# Interface mutations in a minibinder against a Pseudomonas CdiI protein

The target was a CdiI immunity protein domain-containing protein from Pseudomonas.

Target sequence: MTKSSDMVVLRSLLFVFDIENTIDEAREEVIVSKDINADSELVELFDSLLKSDFLIFQSHEREWFIERISFYLGEGANFDEIFSRITTYFDDDVKDQRHFMRVLLSCLKRYQSEGAENS

Starting binder sequence: KVKLTEEEQENLNIYKKVLQKYSALMHEAHGSGSKDAQAEVLTEKDKVLDELGLNIYRKIYKAIKRQ

Predicted complex (target, then binder):
């Protein structure tokens, strides 16, 4: 098994926000409608665009994402390897990458415990 | 405001085709439910863009999308 780095795997989870993702033009309108530096709006964005993608993974893979993000946050990692490779639709307005990842982690834990719920 | 030579426009078009190819492959890989499949697609995309020297068009592409 060729092992991609953890950071490439984590980056793949965020591909939905990348301007280089050419699938689903309507996604861009949702992204531009949110202030990603306001926690409640960032949560809404994850719920709208990331939750369904996350729930397609098998349970053990969903737990992998949660465990690895938690590990890197606990180690004091920055996430430059991820954010330097993603060009978000809004000139990379992620002011605090670690905070962004903490909000993401909180959402992923909720999604794992709730299962596939539609809004 | 961005002026492109004929060669630069051709390379931007190639860059866009690479994005379309790998976006479709990411979609397929995601449907498999395997995180490693998606990561492999992104790794290959990075390699292709590096080998073709196309990373420099990412900034131009973002500027065009933002219009």
């Amino acid at each position: 098994m060729t092992k991609s780095s953890d950071m490439v795997v984590l980056r793949s989870l965020l591909f939905v926000f990348d301007i280089e993702n050419t699938i689903d033009e309507a996604r861009e309108e949702v992204i531009v409608s949110k202030d990603i530096n306001a926690d409640s709006e960032l949560v809404e964005l994850f719920d709208s665009l990331l939750k369904s993608d996350f729930l397609i993974f098998q349970s053990h893979e969903r737990e992998w994402f949660i465990e690895r993000i938690s590990f890197y946050l606990g180690e004091g990692a920055n996430f430059d390897e991820i954010f330097s490779r993603i060009t978000t639709y809004f000139d990379d307005d992620v002011k605090d990458q670690r905070h962004f990842m903490r909000v993401l982690l909180s959402c992923l834990k909720r999604y794992q415990s709730e299962g596939a719920e539609n809004s | 405001k961005v002026k492109l030579t004929e060669e630069e426009q051709e390379n931007l078009n190639i860059y866009k085709k690479v994005l379309q190819k790998y976006s479709a492959l990411m979609h397929e890989a995601h449907g498999s439910g395997s995180k490693d499949a998606q990561a492999e697609v992104l790794t290959e995309k990075d390699k292709v863009l590096d080998e073709l020297g196309l990373n420099i068009y990412r900034k131009i592409y973002k500027a065009i999308k933002r219009q």

All structures and binding effects described here were inferred by computation, and none was measured.

## Helix 3 and the region around the helix 1–helix 2 loop

Variant 1 introduced I56R into helix 3 of the binder, where Ile56 had no stable contact with the target. Predicted binding was unchanged. The arginine found no partner either, suggesting that this position lay outside the interface. The starting design remained the baseline.

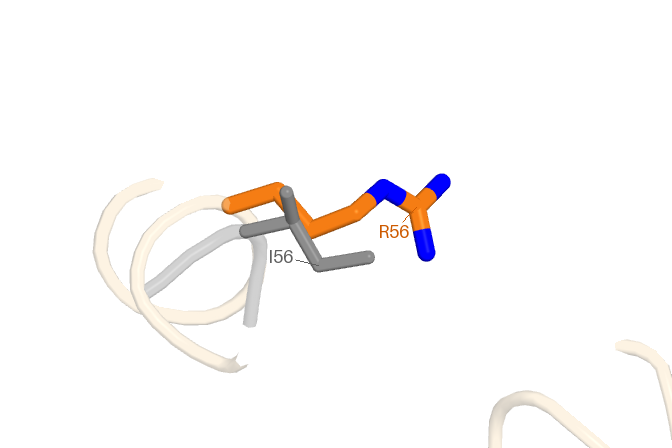
Close-up of I56R, with the old side chain gray and the new one orange; target residues, blue in other close-ups, are too distant to appear. Only one of the repeated predictions is pictured each time, with dashes for its possible hydrogen bonds; the description keeps to bonds found in a majority of the models.

Variant 2 carried H30L in helix 1. Binder His30 had rested against target Asp53, Ile56 and Phe57 and hydrogen-bonded to the Asp53 backbone. The mutation was predicted to be neutral and was not kept. Leucine still touched Asp53 and Ile56, so the hydrogen bond appeared dispensable.

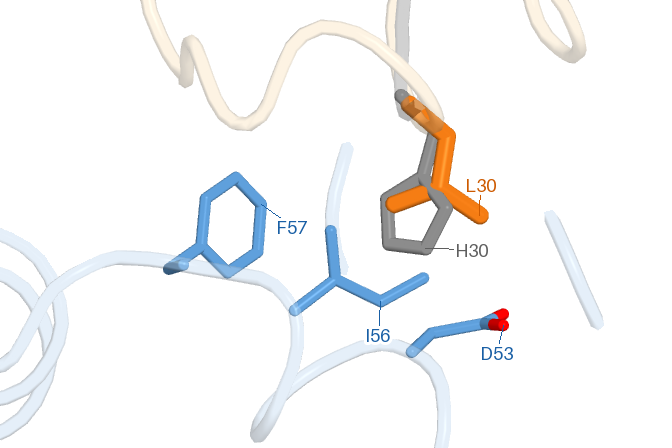
H30L beside target Asp53, Ile56 and Phe57.

In variant 3, D36F replaced a helix 2 aspartate that sat near the like charge of target Glu61. This was predicted to be tolerated, without a gain, and the baseline stood. The phenylalanine removed the charge pairing and reached target Met1 and Val9, but apparently neither change counted for much.

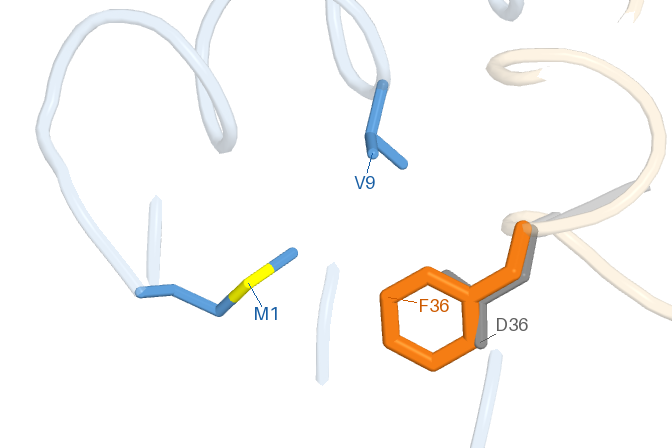
D36F with target Met1 and Val9.

Variant 4 combined H30L/G33L/K35L. Binder His30 had the contacts described above, and Gly33, in the loop, grazed target Ile56, Phe57, Gln58 and Glu61. Binder Lys35, on helix 2, lay against target Val9, Phe57, Trp64 and Phe65 and held Glu61 through a salt bridge and a backbone hydrogen bond.

Predicted binding was reduced, and the set was dropped. Leu30 now touched target Phe15, Leu33 met target Ile56, and Leu35 lost Trp64 and both polar links to Glu61. Since H30L alone had been neutral, the other mutations or their combination probably caused the decline.

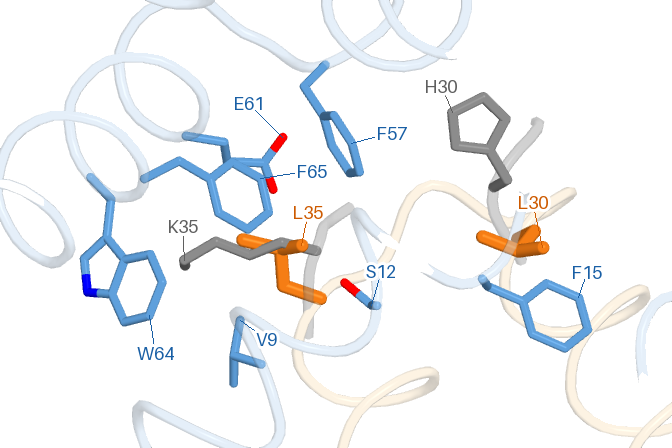
K35L and H30L among target Val9, Phe15, Phe57, Glu61, Trp64 and Phe65.

Variant 5, K35R/R58Y/K62Y, changed the same lysine along with two helix 3 residues. Binder Arg58 had formed a salt bridge with target Glu20 and touched Thr87, while binder Lys62 had contacted target Ile19, Thr87 and the Thr88 backbone.

Together the mutations were predicted to be neutral, and none was retained. Arg35 preserved the Glu61 salt bridge. Tyr58 gave up Glu20 but bonded to the Thr88 backbone, and Tyr62 reached target Tyr89, Phe90 and Asp91. Elsewhere, binder Ser23 lost its hydrogen bonds to target Thr22. Gains and losses may have cancelled.

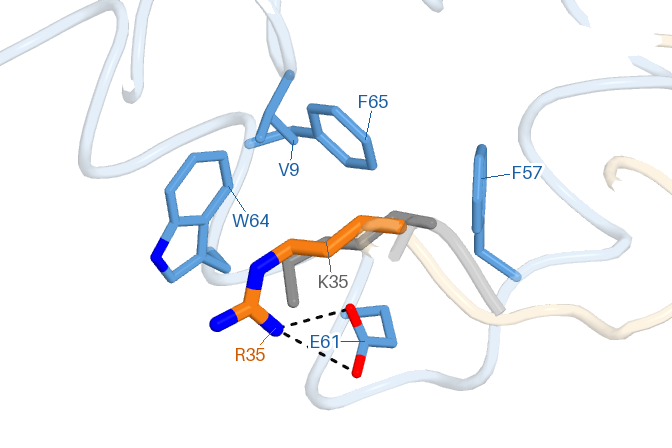
K35R with target Val9, Phe57, Glu61, Trp64 and Phe65.

## Helix 2 and the target's N-terminal region

Variant 6 made the mutation E40Q at a binder glutamate that only brushed target Ser4. It left predicted binding unchanged and was not adopted. Glutamine was just as peripheral, so the charge here seemed unimportant.

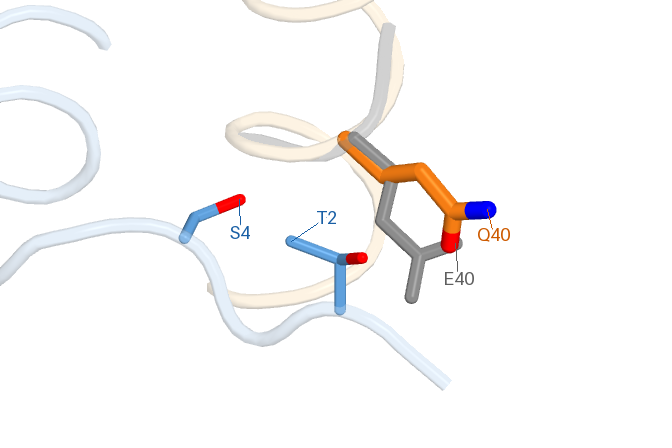
E40Q near target Thr2 and Ser4.

Variant 7 introduced L42E, where binder Leu42 had nestled against target Arg11, Ser12 and Phe15. The mutation was predicted to weaken binding and was discarded. Glutamate formed a salt bridge with Arg11 but no longer touched Phe15, and binder Ala39 lost target Val8. The new ion pair probably could not repay the lost nonpolar packing and the cost of partly burying a charge.

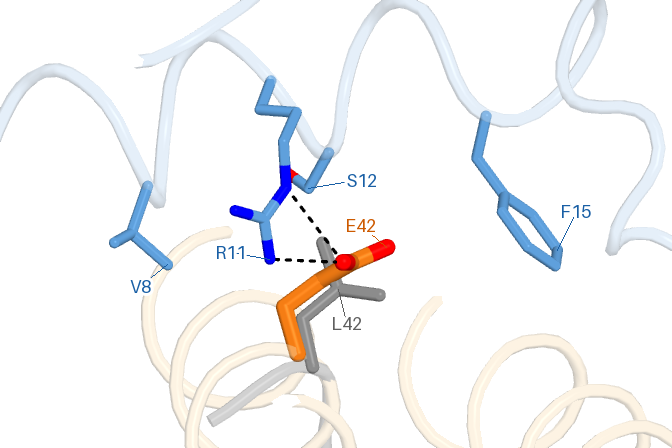
L42E against target Val8, Arg11, Ser12 and Phe15.

In variant 8, Q38A shortened a binder glutamine that made only glancing contact with target Ser12 and Phe57. Predicted binding was improved, and this variant became the baseline. Alanine itself scarcely reached Ser12, but binder His30 left target Asp53 and Ile56 and hydrogen-bonded to the Ser12 backbone. A smaller side chain may have let its neighbours settle differently, and alanine's preference for helices may also have contributed.

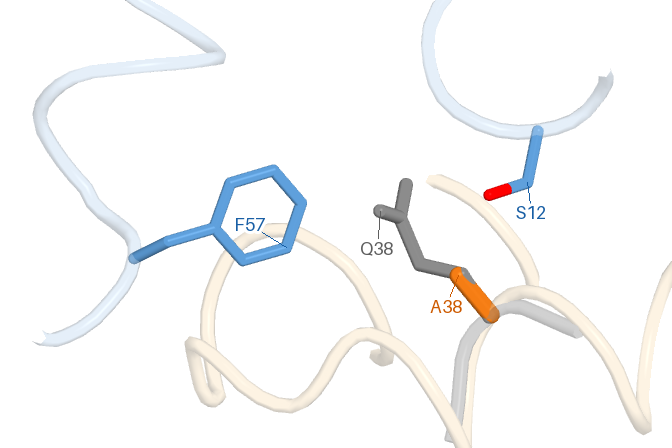
Q38A beside target Ser12 and Phe57.

## The target loop around Glu20 and other contact sites

Variant 9 carried S23M/G31I/D36L. Binder Ser23, on helix 1, had fitted against target Asn21, Thr22 and Ile23, hydrogen-bonding to Thr22 and the Glu20 backbone. Binder Gly31 had skimmed target Ile56, and Asp36 lay near target Glu61.

The combination was predicted to be deleterious and was set aside. Met23 touched target Phe15 and Asn21 without the serine's hydrogen bonds, while Ile31 and Leu36 added little or no contact. Binder Lys45 and Arg58 both lost packing against Glu20. Crowding at position 23 was a plausible cause, though this variant did not isolate it.

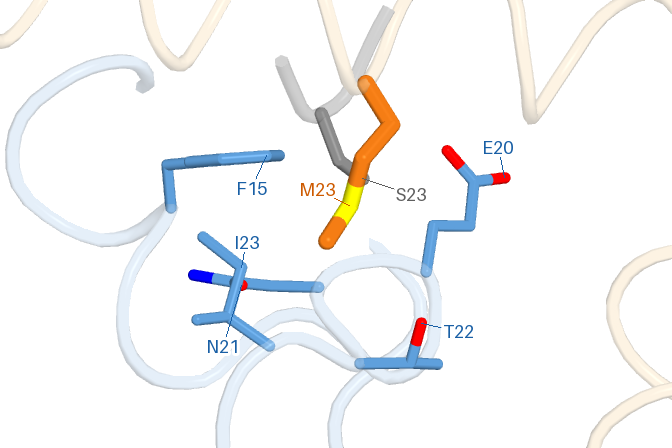
S23M with target Phe15, Glu20, Asn21, Thr22 and Ile23.

Variant 10 changed only that loop-contacting serine, through S23I. This was expected to hurt binding, so the baseline kept serine. Isoleucine lay against target Phe15, Asp18 and Glu20, while binder Tyr15 lost its hold on Glu20 and binder Leu42 lost Phe15. Added bulk seemed a likelier explanation than missing hydrogen bonds alone, because variant 5 had shed the bonds to Thr22 at no net cost.

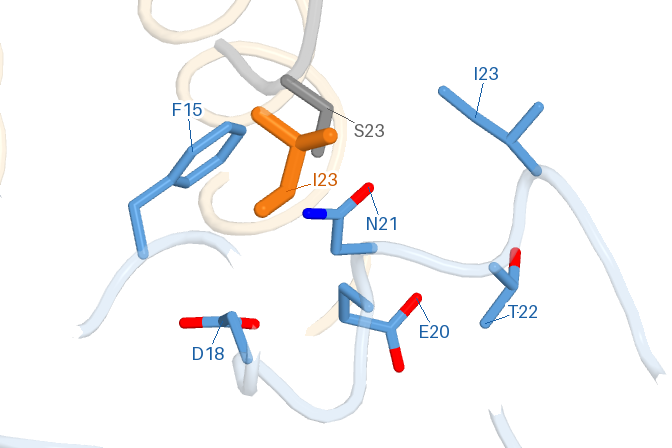
S23I with target Phe15, Asp18 and Glu20 through Ile23.

Variant 11 combined H30L/Y61K/K65L. In the baseline, binder His30 bonded to the target Ser12 backbone. Binder Tyr61 and Lys65 both touched target Ile19, and Lys65 also formed a salt bridge with target Glu28.

The set was predicted to be advantageous and was carried forward with Q38A. Lys61 kept the Ile19 contact and added a hydrogen bond to its backbone, Leu65 lay against target Ile19 and Tyr89, and Leu30 made only faint contacts. Helix 3 may have fitted this nonpolar patch better. No single mutation could be credited, however, as H30L had been tested alone only before Q38A altered its surroundings.

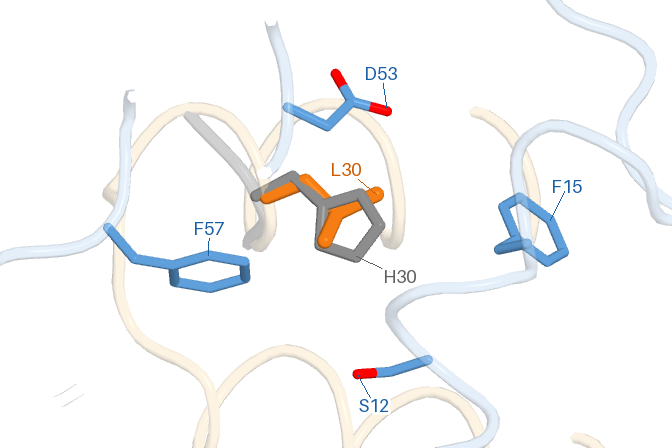
H30L near target Ser12, Phe15, Asp53 and Phe57.

Variant 12, K35Y/K45R/K62N, replaced three binder lysines. Lys35 had paired with target Glu61 beside the aromatic patch, and Lys45 with target Asp18 and Glu20. Lys62 had hydrogen-bonded to the backbone of target Thr88 and Phe90.

Predicted binding was greatly reduced, and the lysines stayed. Tyr35 kept the packing but lacked the salt bridge. Arg45 retained its acidic partners but came close to the positive charge of target Arg11, and the shorter Asn62 lost the backbone bonds. Any of these changes could have contributed.

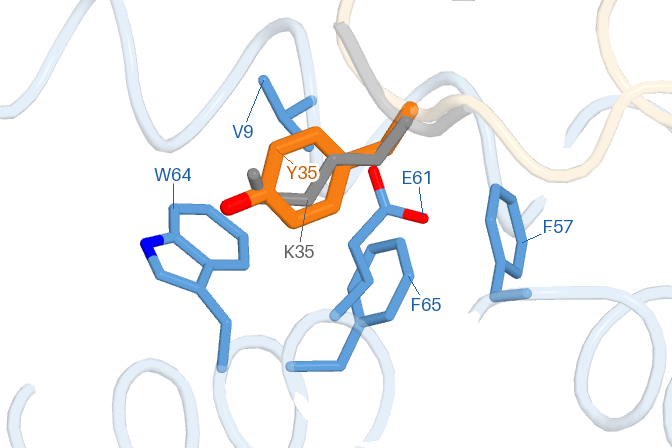
K35Y among target Val9, Phe57, Glu61, Trp64 and Phe65.

Variant 13 placed L19R in helix 1, where binder Leu19 had touched target Glu20 and Thr22. The prediction was neutral, leaving the baseline in place. Arginine kept those contacts and hydrogen-bonded to target Tyr89 and the Ile19 backbone. Contacts lost by binder Ser23 and Leu42 may have offset these additions.

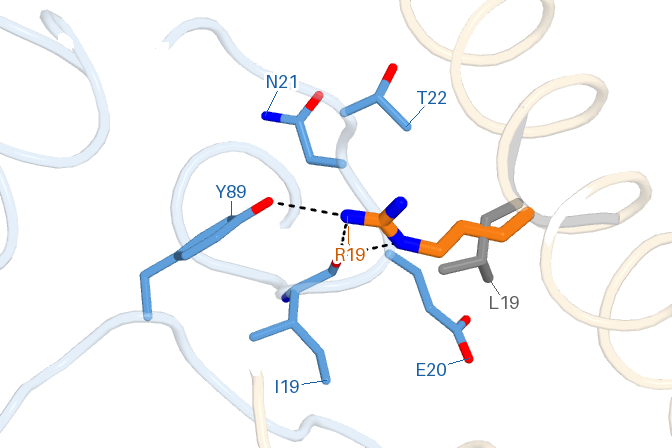
L19R with target Ile19, Glu20, Asn21, Thr22 and Tyr89.

In variant 14, R58F replaced the binder arginine that lay along target Ile19, Glu20 and Thr87 and formed a salt bridge with Glu20. The mutation was predicted to be severely damaging and was rejected. Phenylalanine touched only Thr87. Binder Lys61 switched from the Ile19 backbone to Glu20, and binder Lys45 lost target Asp18.

The arginine probably helped organize the polar network around this loop. Tyrosine had been tolerated here in variant 5, but on an earlier baseline, with accompanying mutations and a hydrogen bond to target Thr88 that phenylalanine did not make.

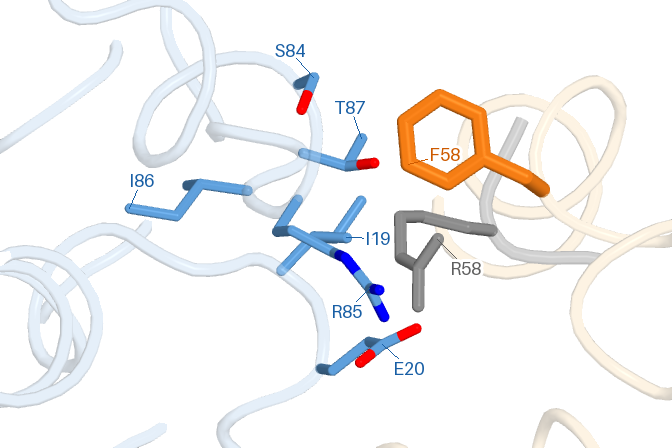
R58F with target Ile19, Glu20 and Ser84 through Thr87.

Variant 15 introduced L19V at the binder leucine contacting target Glu20 and Thr22. It was predicted to strengthen binding and became the baseline. Valine touched only Glu20, binder Leu30 gained packing against target Phe15, and binder Ser23 lost part of its contact with the target loop. Helix 1 may have seated differently, but the contacts did not clearly explain the gain.

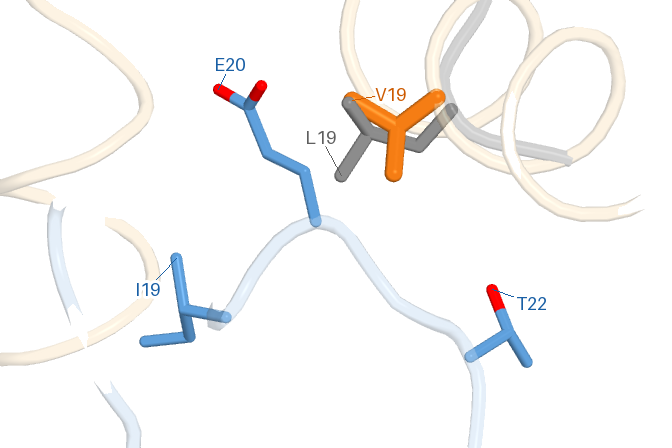
L19V beside target Ile19, Glu20 and Thr22.

## The rim near target Ile56 and Ser4

Variant 16 carried G33S in the binder loop, where glycine had lightly touched target Ile56, Phe57, Gln58 and Glu61. Predicted binding was reduced, and glycine was retained. Serine pressed against Ile56, and binder Lys35 lost its salt bridge to Glu61. The loop may need glycine's small size or backbone freedom to position that lysine, which would also fit the result for G33L within variant 4.

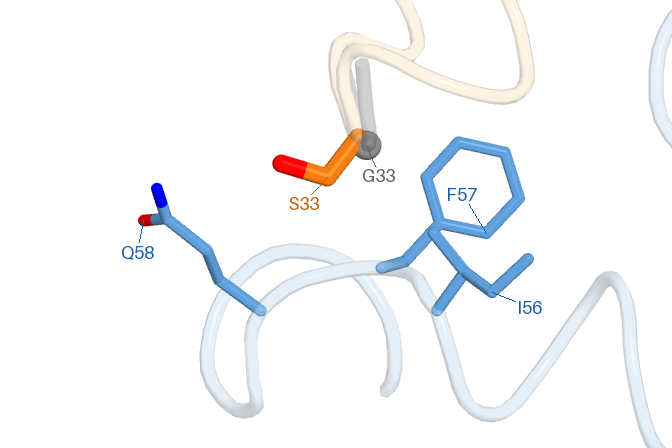
G33S near target Ile56, Phe57 and Gln58.

Variant 17 made the mutation E40L at the binder glutamate on the fringe of target Ser4. It was predicted to be neutral and was not kept. Leucine had no persistent target contact, which, together with E40Q, suggested that this position contributed little.

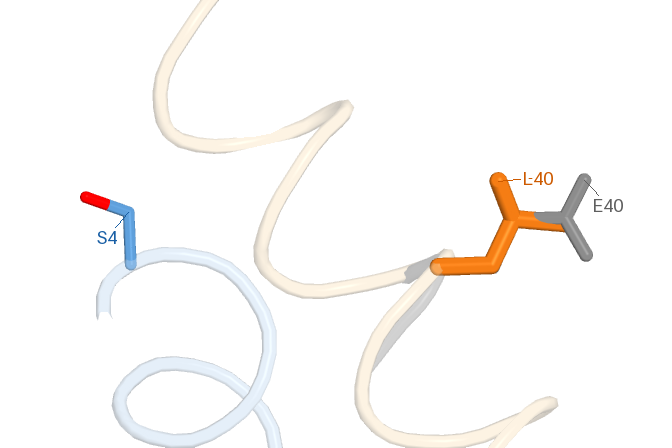
E40L near target Ser4.

## What the target wants from a binder

The best design was variant 15, carrying L19V/H30L/Q38A/Y61K/K65L. Its predicted binding was greatly improved over the start, and its interface was modelled with confidence.

Final binder sequence: KVKLTEEEQENLNIYKKVVQKYSALMHEALGSGSKDAAAEVLTEKDKVLDELGLNIYRKIKKAILRQ

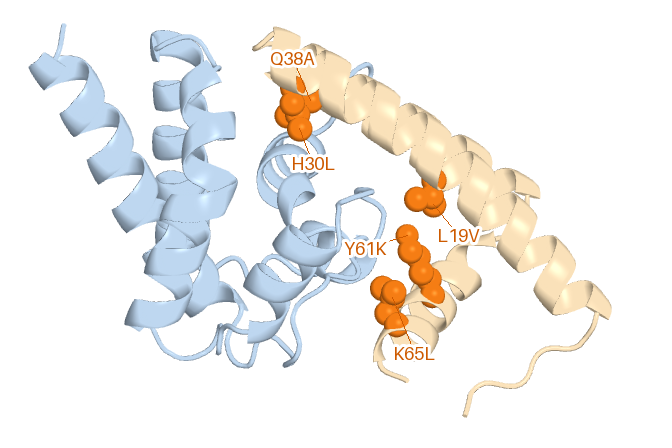
The final complex, with the target pale blue, the binder pale orange and the side chains that differ from the start as orange spheres.

The predictions favored positive charge around target Asp18 and Glu20, supplied by binder Lys45 and Arg58, with Tyr15 adding a hydrogen bond. Nearby on helix 1, they preferred compact side chains: valine at 19 and serine at 23. On helix 3, the favored design used the long lysines at 61 and 62 to reach the target backbone, and Leu65 to cover target Ile19 and Tyr89, although these positions were tested only in combinations.

On helix 2, the predictions favored alanine at 38 and nonpolar leucine at 42. Position 35 appeared to suit a long, positive side chain that could both lie on the target's aromatic patch and pair with Glu61, supported by glycine at 33. Binder positions 36, 40 and 56 were indifferent to the single mutations tried, and position 30 accepted histidine or leucine.

The predictions argued against bulk at binder position 23, a side chain at 33, an acid at 42 and, most strongly, phenylalanine at 58 or the K35Y/K45R/K62N combination. An added salt bridge or hydrogen bond did not by itself ensure better predicted binding, so each new contact had to be weighed against those it displaced.